# Fitting a minibinder to ribosomal protein uS8

The surface this binder covers on small ribosomal subunit protein uS8, from Otomorpha, is a patch of hydrophobic strand residues bordered by loops and helices. The binder has 67 residues and lays two helices and an N-terminal loop across it. All structures and binding effects described here are computed, and none is measured in a laboratory.

Target sequence: MVRMNVLADALKSINNAEKRGKRQVLLRPCSKVIVRFLTVMMKHGYIGEFEIIDDHRAGKIVVNLTGRLNKCGVISPRFDVQLKDLEKWQNNLLPSRQFGFIVLTTSAGIMDHEEARRKHTGGKILGFFF

Starting binder: GERPGRSVAQVERIKETLRLVMEALVKLLKLNLGKKKYKYVRKHIKKQMKEFNEELEEEIRELRREQ

A model of the two together, with the target as the first chain:
Amino acid sequence: MVRMNVLADALKSINNAEKRGKRQVLLRPCSKVIVRFLTVMMKHGYIGEFEIIDDHRAGKIVVNLTGRLNKCGVISPRFDVQLKDLEKWQNNLLPSRQFGFIVLTTSAGIMDHEEARRKHTGGKILGFFF
Amino acid sequence: GERPGRSVAQVERIKETLRLVMEALVKLLKLNLGKKKYKYVRKHIKKQMKEFNEELEEEIRELRREQ
């Protein structure tokens, strides 16, 4: 058994499928972190809906791809970001949604930087997509 | 079926967007760090940016070979 960053592997599979124009990609294993990251991307329309398949093992995820996603990735290590930094960030650092989203893991869950600011929470940087 | 693949021009635009996103990350992390911690964070983010960019450069090379 190999201990790997399963989120990084999943996002790489998505990148490879999108660059090849695939309409679907199969991810394994399924994990809570992967599902939550995918939910953020789907919420913003960068991927289509996905289905979790219970194979009585580690699970699988079938992701429908829209062709809109240019790149997604994991940032490691997960650097801390405080609420005060996020509040300053809205005014100065990513001026438009055309540059995509930063995904954070917070005590209230995995969410994009806009939601974290609205919920007045800091967290750790998990990754990005655009 | 499959969608058409990316063009070299599209991949070049993705590279530019990646640069802007990674620079924004460095700026976000800089807001609350001392000089030594900022240098450490910047080094890690730049290393990851280089790795992502190398993937995109290989994509461009593959596209050019197909011409």
């Amino acid at each position: 058994m190999v201990r790997m960053n399963v989120l990084a592997d999943a996002l790489k599979s998505i990148n490879n499928a999108e660059k090849r124009g695939k309409r679907q990609v199969l991810l394994r294993p399924c994990s809570k972190v992967i599902v939550r990251f995918l939910t953020v991307m789907m919420k913003h329309g960068y991927i289509g809906e996905f289905e979790i398949i219970d194979d009585h093992r580690a699970g699988k995820i079938v992701v429908n791809l829209t062709g809109r996603l240019n790149k997604c990735g994991v940032i490691s290590p997960r650097f801390d970001v405080q609420l005060k930094d996020l509040e300053k960030w809205q005014n100065n650092l990513l001026p438009s949604r055309q540059f995509g989203f930063i995904v954070l893991t917070t005590s209230a869950g995995i969410m994009d930087h806009e939601e974290a600011r609205r919920k007045h929470t800091g967290g750790k940087i998990l990754g990005f997509f655009f | 079926g499959e969608r058409p693949g990316r063009s070299v021009a599209q991949v070049e635009r993705i590279k530019e967007t990646l640069r802007l996103v990674m620079e924004a990350l460095v700026k976000l992390l800089k807001l609350n760090l001392g000089k030594k911690k900022y240098k450490y964070v910047r080094k890690h983010i730049k290393k990851q940016m280089k790795e992502f960019n190398e993937e995109l450069e290989e994509e461009i090379r593959e596209l050019r070979r197909e011409q």

Each design applies two edits to the baseline, meaning the best binder so far. Edits always refer to binder residues.

## The helical face and the N-terminal loop

Put simply, T17I with L28M is predicted to make the binder stick about as before, so the baseline stays. Both sit in helix 1 and keep their partners: target F99 and F130 for position 17, and target V81, D85 and W89 for position 28. These nonpolar replacements seem close enough in size to fit.

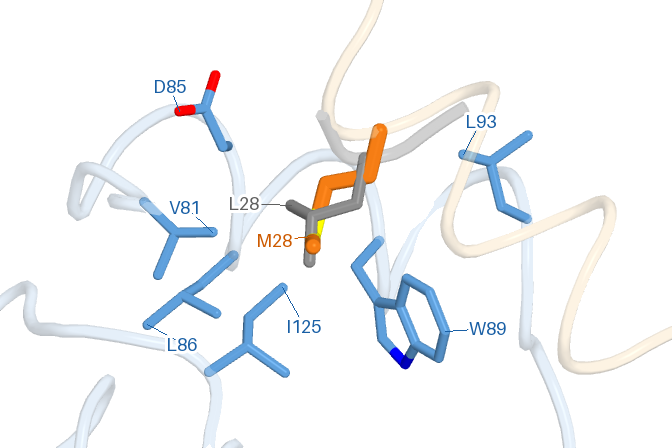
L28M beside target V81, D85 and W89, with the old side chain gray, the new one orange and target residues blue. Throughout, dashed lines are the polar contacts of just the one model drawn; the description keeps to bonds found in a majority of the models.

L20Y with F52I leaves the modelled hold roughly as it was, and neither is kept. Binder Y20 retains target F99, adds L94 and hydrogen-bonds to the L93 backbone. In helix 2, the smaller I52 keeps target K71 but loses G73 and F128, so a gain and a loss may cancel.

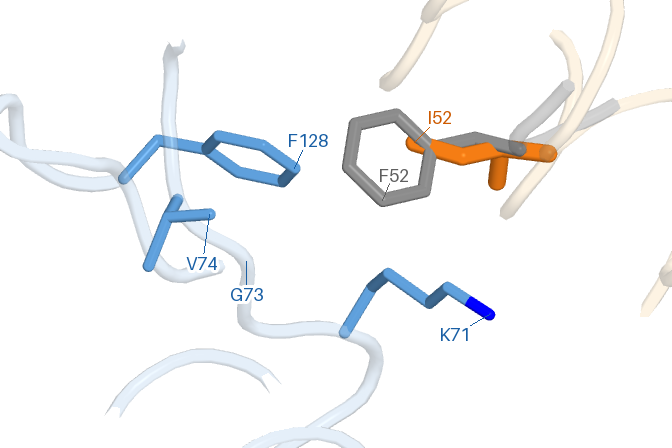
F52I near target K71, G73 and F128.

For predicted binding, R3E with L25G is severely detrimental and is dropped. In the baseline, binder R3 hydrogen-bonds to the backbone of target G21, L65 and T66, while L25 in helix 1 nestles against target I75, I102 and I125. The variant cannot be placed reliably. Glycine would strip out that hydrophobic packing and favors helices poorly, though the charge reversal could also matter.

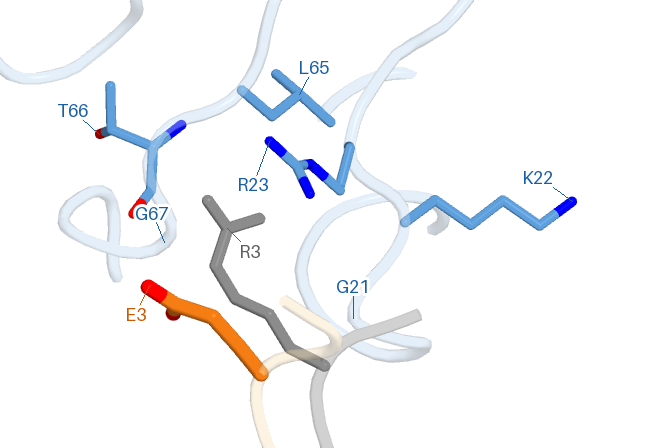
R3E with target G21, R23, L65 and T66.

Computed binding puts E2S with T17I about level with the baseline, which stands. Binder E2 rests against target K22, whereas serine only grazes target R20, G21 and R23. Binder I17 again keeps the threonine's aromatic partners.

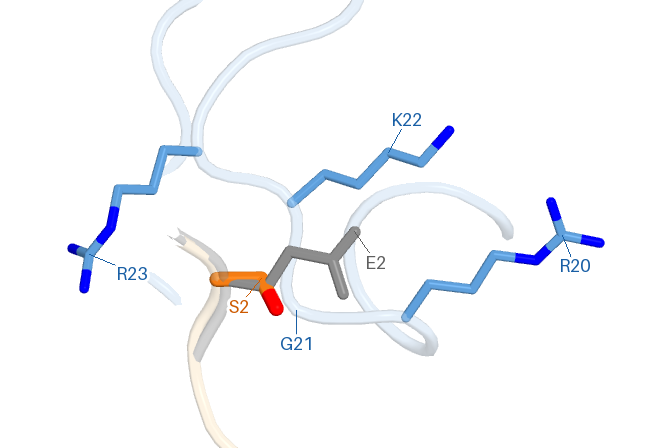
E2S beside target R20, G21, K22 and R23.

The predicted verdict on T17W with L25F is reduced binding, so both are discarded. Each keeps its old partners, with W17 adding target N70 and F25 adding target F128. Elsewhere contacts shift, and binder L29, L31 and Y40 lose target I125, K88 and F79, respectively. The larger rings may disturb how the helices sit.

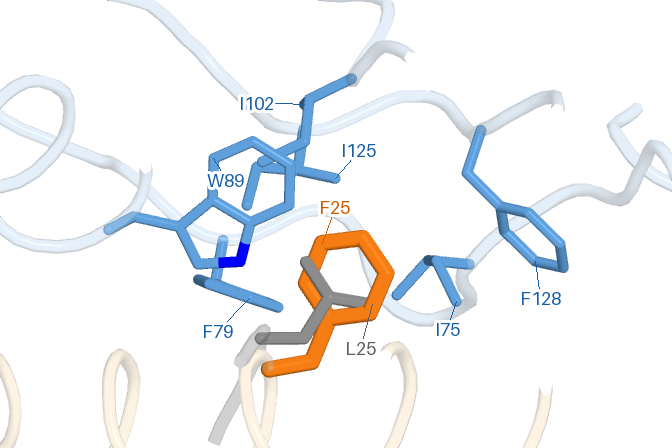
L25F among target I75, I102, I125 and F128.

## The central strands and their rim

M49F with F52M is expected to strengthen the complex, and this design becomes the baseline. In helix 2, M49 has no stable partner, but F49 reaches target I75 and F128. Binder M52 keeps target K71 and F128 while giving up G73. The new ring plausibly fills hydrophobic space over the strands, although the two edits' contributions cannot be separated.

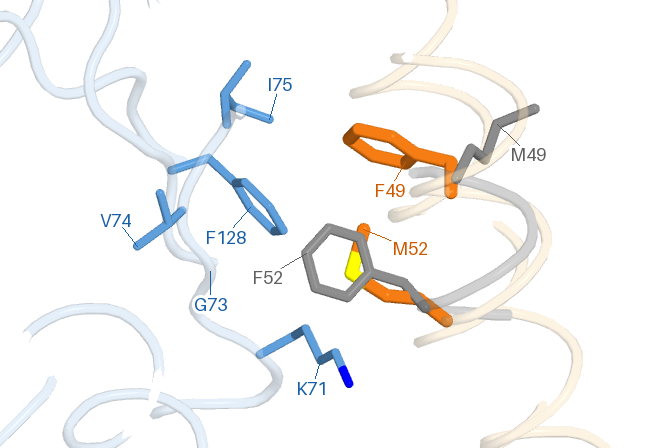
M49F and F52M with target K71, I75 and F128.

L31F with N32L makes the binder stick less tightly in the prediction and is not kept. At the end of helix 1, L31 touches target D85, K88 and W89, while F31 retains only W89. Binder L32 stays against target V81 and D85 but loses the asparagine's hydrogen bond to the target Q82 backbone. This rim may accommodate bulky hydrophobic groups poorly.

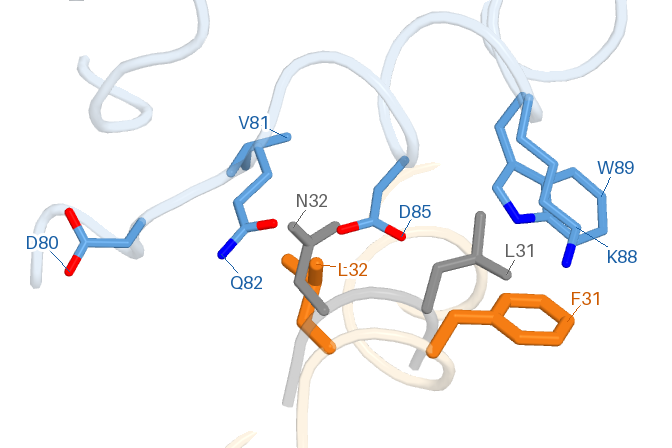
L31F and N32L near target V81, Q82, D85, K88 and W89.

R6D with F49L leaves the computed hold far looser, so the baseline stays. Binder R6 hydrogen-bonds to the target N70 backbone, whereas D6 makes a backbone bond with target K19, and the contacts of nearby binder R3 rearrange. L49 loses the ring's contacts with target I75 and F128. Both the altered loop and the lost packing could contribute.

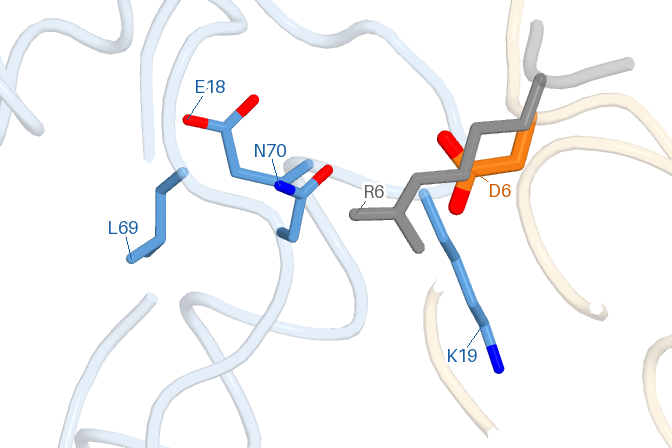
R6D near target K19, L69 and N70.

As far as modelled binding goes, A24Q with L29Y is about neutral and is set aside. Binder Q24 keeps target W89 and reaches L93 and L94, hydrogen-bonding to the L93 backbone. Binder Y29 keeps target F79 and adds V81 and I125. The contacts do not explain why this extra reach from helix 1 earns nothing.

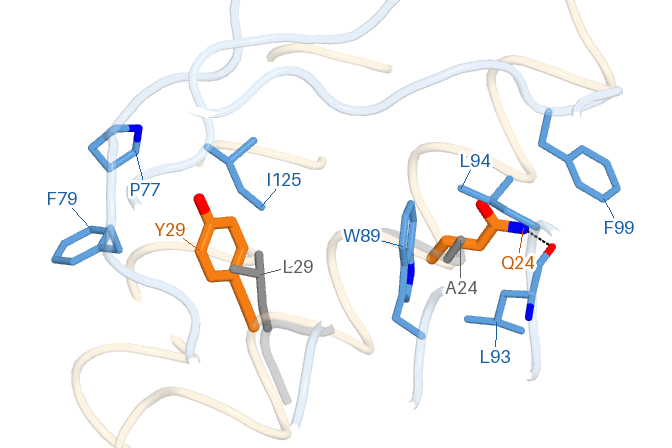
A24Q and L29Y with target F79, W89, L93, L94 and I125.

The prediction places E2D with R3N roughly level with the baseline, and neither carries forward. Position 2 loses its salt bridge to target K22, and position 3 keeps only target G21, including their backbone-to-backbone hydrogen bond. The arginine's wider network appears dispensable.

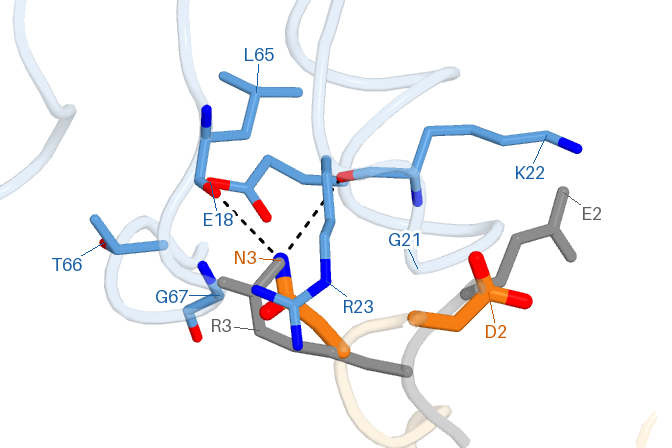
E2D and R3N beside target G21, K22, R23 and T66.

For I14Q with L29M, the computed verdict is reduced binding, and the baseline stands. In helix 1, Q14 keeps target N70 and F130 and adds a hydrogen bond to N70, while M29 touches target F79 as leucine does. A polar amide may suit the target F130 ring less well than isoleucine, but the contacts alone show no clear cause.

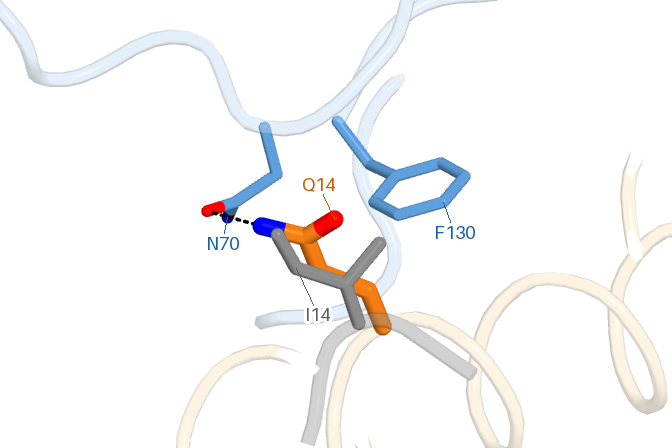
I14Q against target N70 and F130.

L25K with Q48L is expected to weaken the complex greatly and is rejected. No dependable binding arrangement emerges, so the explanation rests on the baseline. Lysine would bring a charge to where L25 meets hydrophobic target I75. In helix 2, leucine cannot reproduce the side-chain hydrogen bonds from Q48 to the backbone of target V74 and S76.

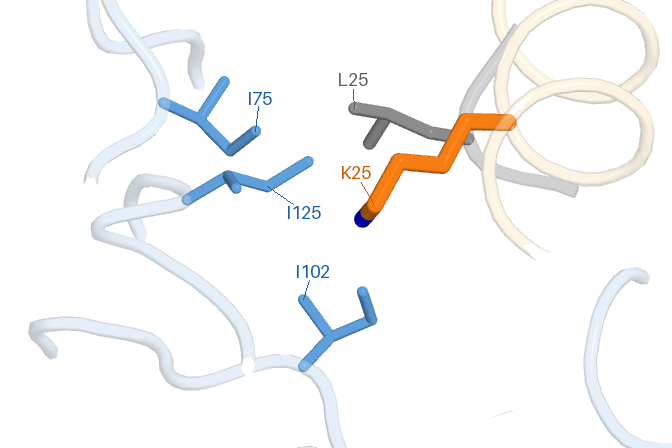
L25K laid onto the earlier design's pose, near target I75, I102 and I125.

In short, L18F with F49M is predicted to make the binder stick far less tightly, and neither is kept. In helix 1, F18 retains the leucine's partners, target F128 and F130. However, M49 loses target I75 and F128, and binder M52 also slips off F128. This again suggests that the ring at 49 matters, though crowding at 18 may add to the cost.

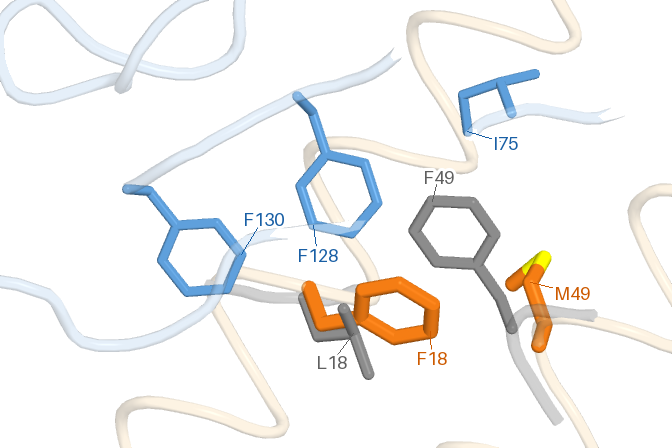
L18F and F49M with target I75, F128 and F130.

## Helix 1 along the target's loops

L29A with N32A leaves the predicted hold tighter, and both join the baseline. A29 still touches target F79. A32 keeps target V81 but gives up D85 and the hydrogen bond to Q82. Meanwhile, binder L20, L31 and L33 gain target P95, L93 and F79, respectively. Small, helix-favoring alanines may let their neighbors settle closer.

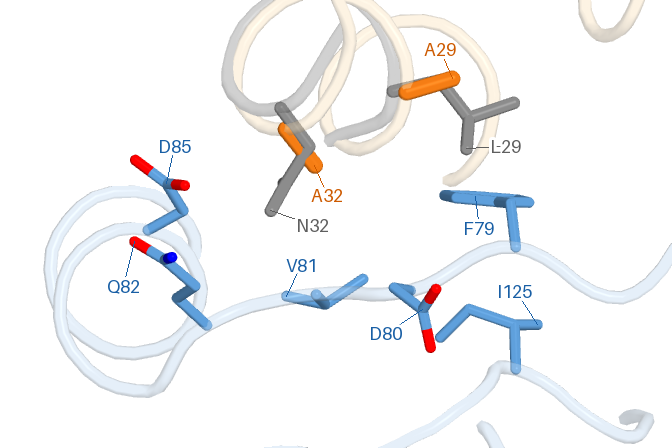
L29A and N32A near target F79, V81, Q82 and D85.

For computed binding, L20R with L63I is essentially neutral, so the baseline stays. Binder L20 lies against target P95 and R97, whereas arginine only brushes target Q98 and F99. Position 63 in helix 2 has no lasting contact either way. A new salt bridge from binder E62 to target K19 may offset the lost packing.

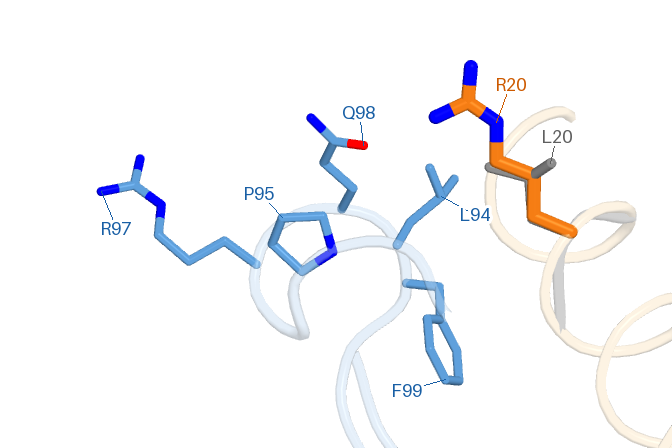
L20R beside target P95, R97, Q98 and F99.

E16V with K27L also lands about level in predicted binding and is not adopted. V16 loses the glutamate's salt bridge to target R97, and position 27 trades target L93 for W89. Neither binder charge appears essential.

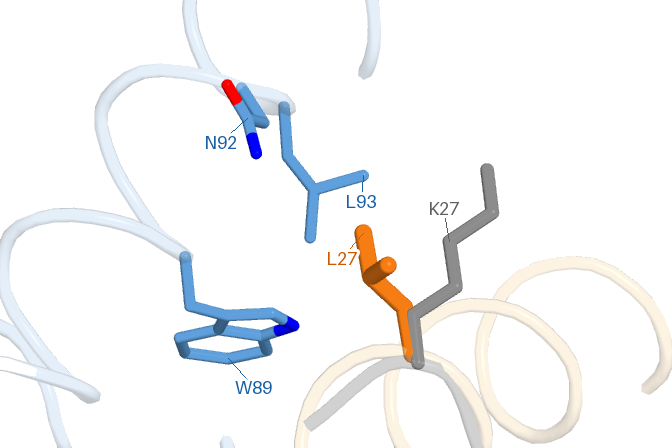
K27L near target W89, N92 and L93.

The modelled verdict on A32N with L33S is reduced binding, so both are dropped. N32 keeps target V81 and hydrogen-bonds to the backbone of target D80 and Q82. In the loop after helix 1, S33 loses the leucine's contact with target F79, and binder L20 and L31 lose target P95 and L93. The new polar bonds apparently fail to repay the lost nonpolar packing.

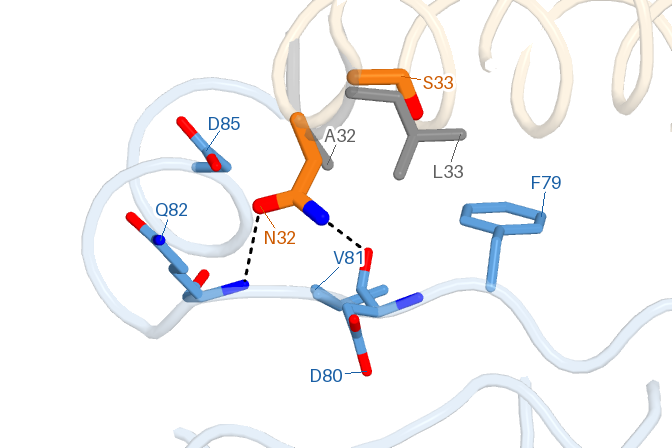
A32N and L33S with target F79, D80, V81 and Q82.

## The whole interface

The best design carries L29A, N32A, M49F and F52M, and its predicted binding is far better than that of the starting binder.

Final binder: GERPGRSVAQVERIKETLRLVMEALVKLAKLALGKKKYKYVRKHIKKQFKEMNEELEEEIRELRREQ

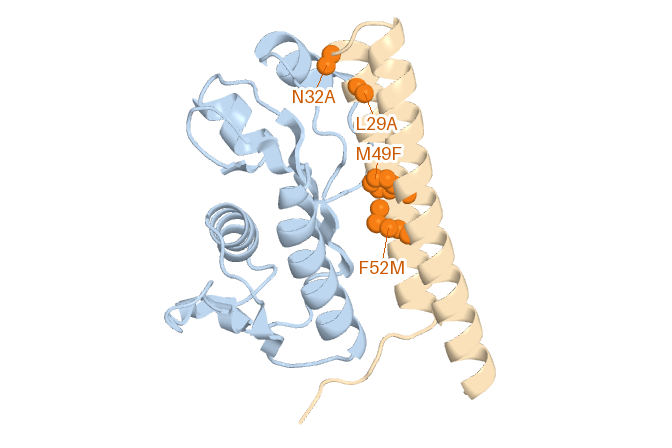
The whole final complex, with the target pale blue, the binder pale orange and side chains that differ from the start as orange spheres.

The predictions favor a fitted hydrophobic face over target I75, F128 and F130: phenylalanine at binder position 49, leucine at 18 and 25, and isoleucine at 14. Beside it, they favor keeping binder Q48 and R6, which hydrogen-bond to the target backbone. Near target F79 and V81, they favor alanine at binder 29 and 32, with leucines at 31 and 33 supplying the packing. Since the edits come in pairs, these individual preferences are inferences.

Binder positions 2, 3, 16, 20 and 27 look more forgiving, although charge reversal at 3 remains suspect. The predictions argue against glycine, charge or an aromatic ring at 25, against removing the ring at 49, and against giving up snug nonpolar packing for extra hydrogen bonds.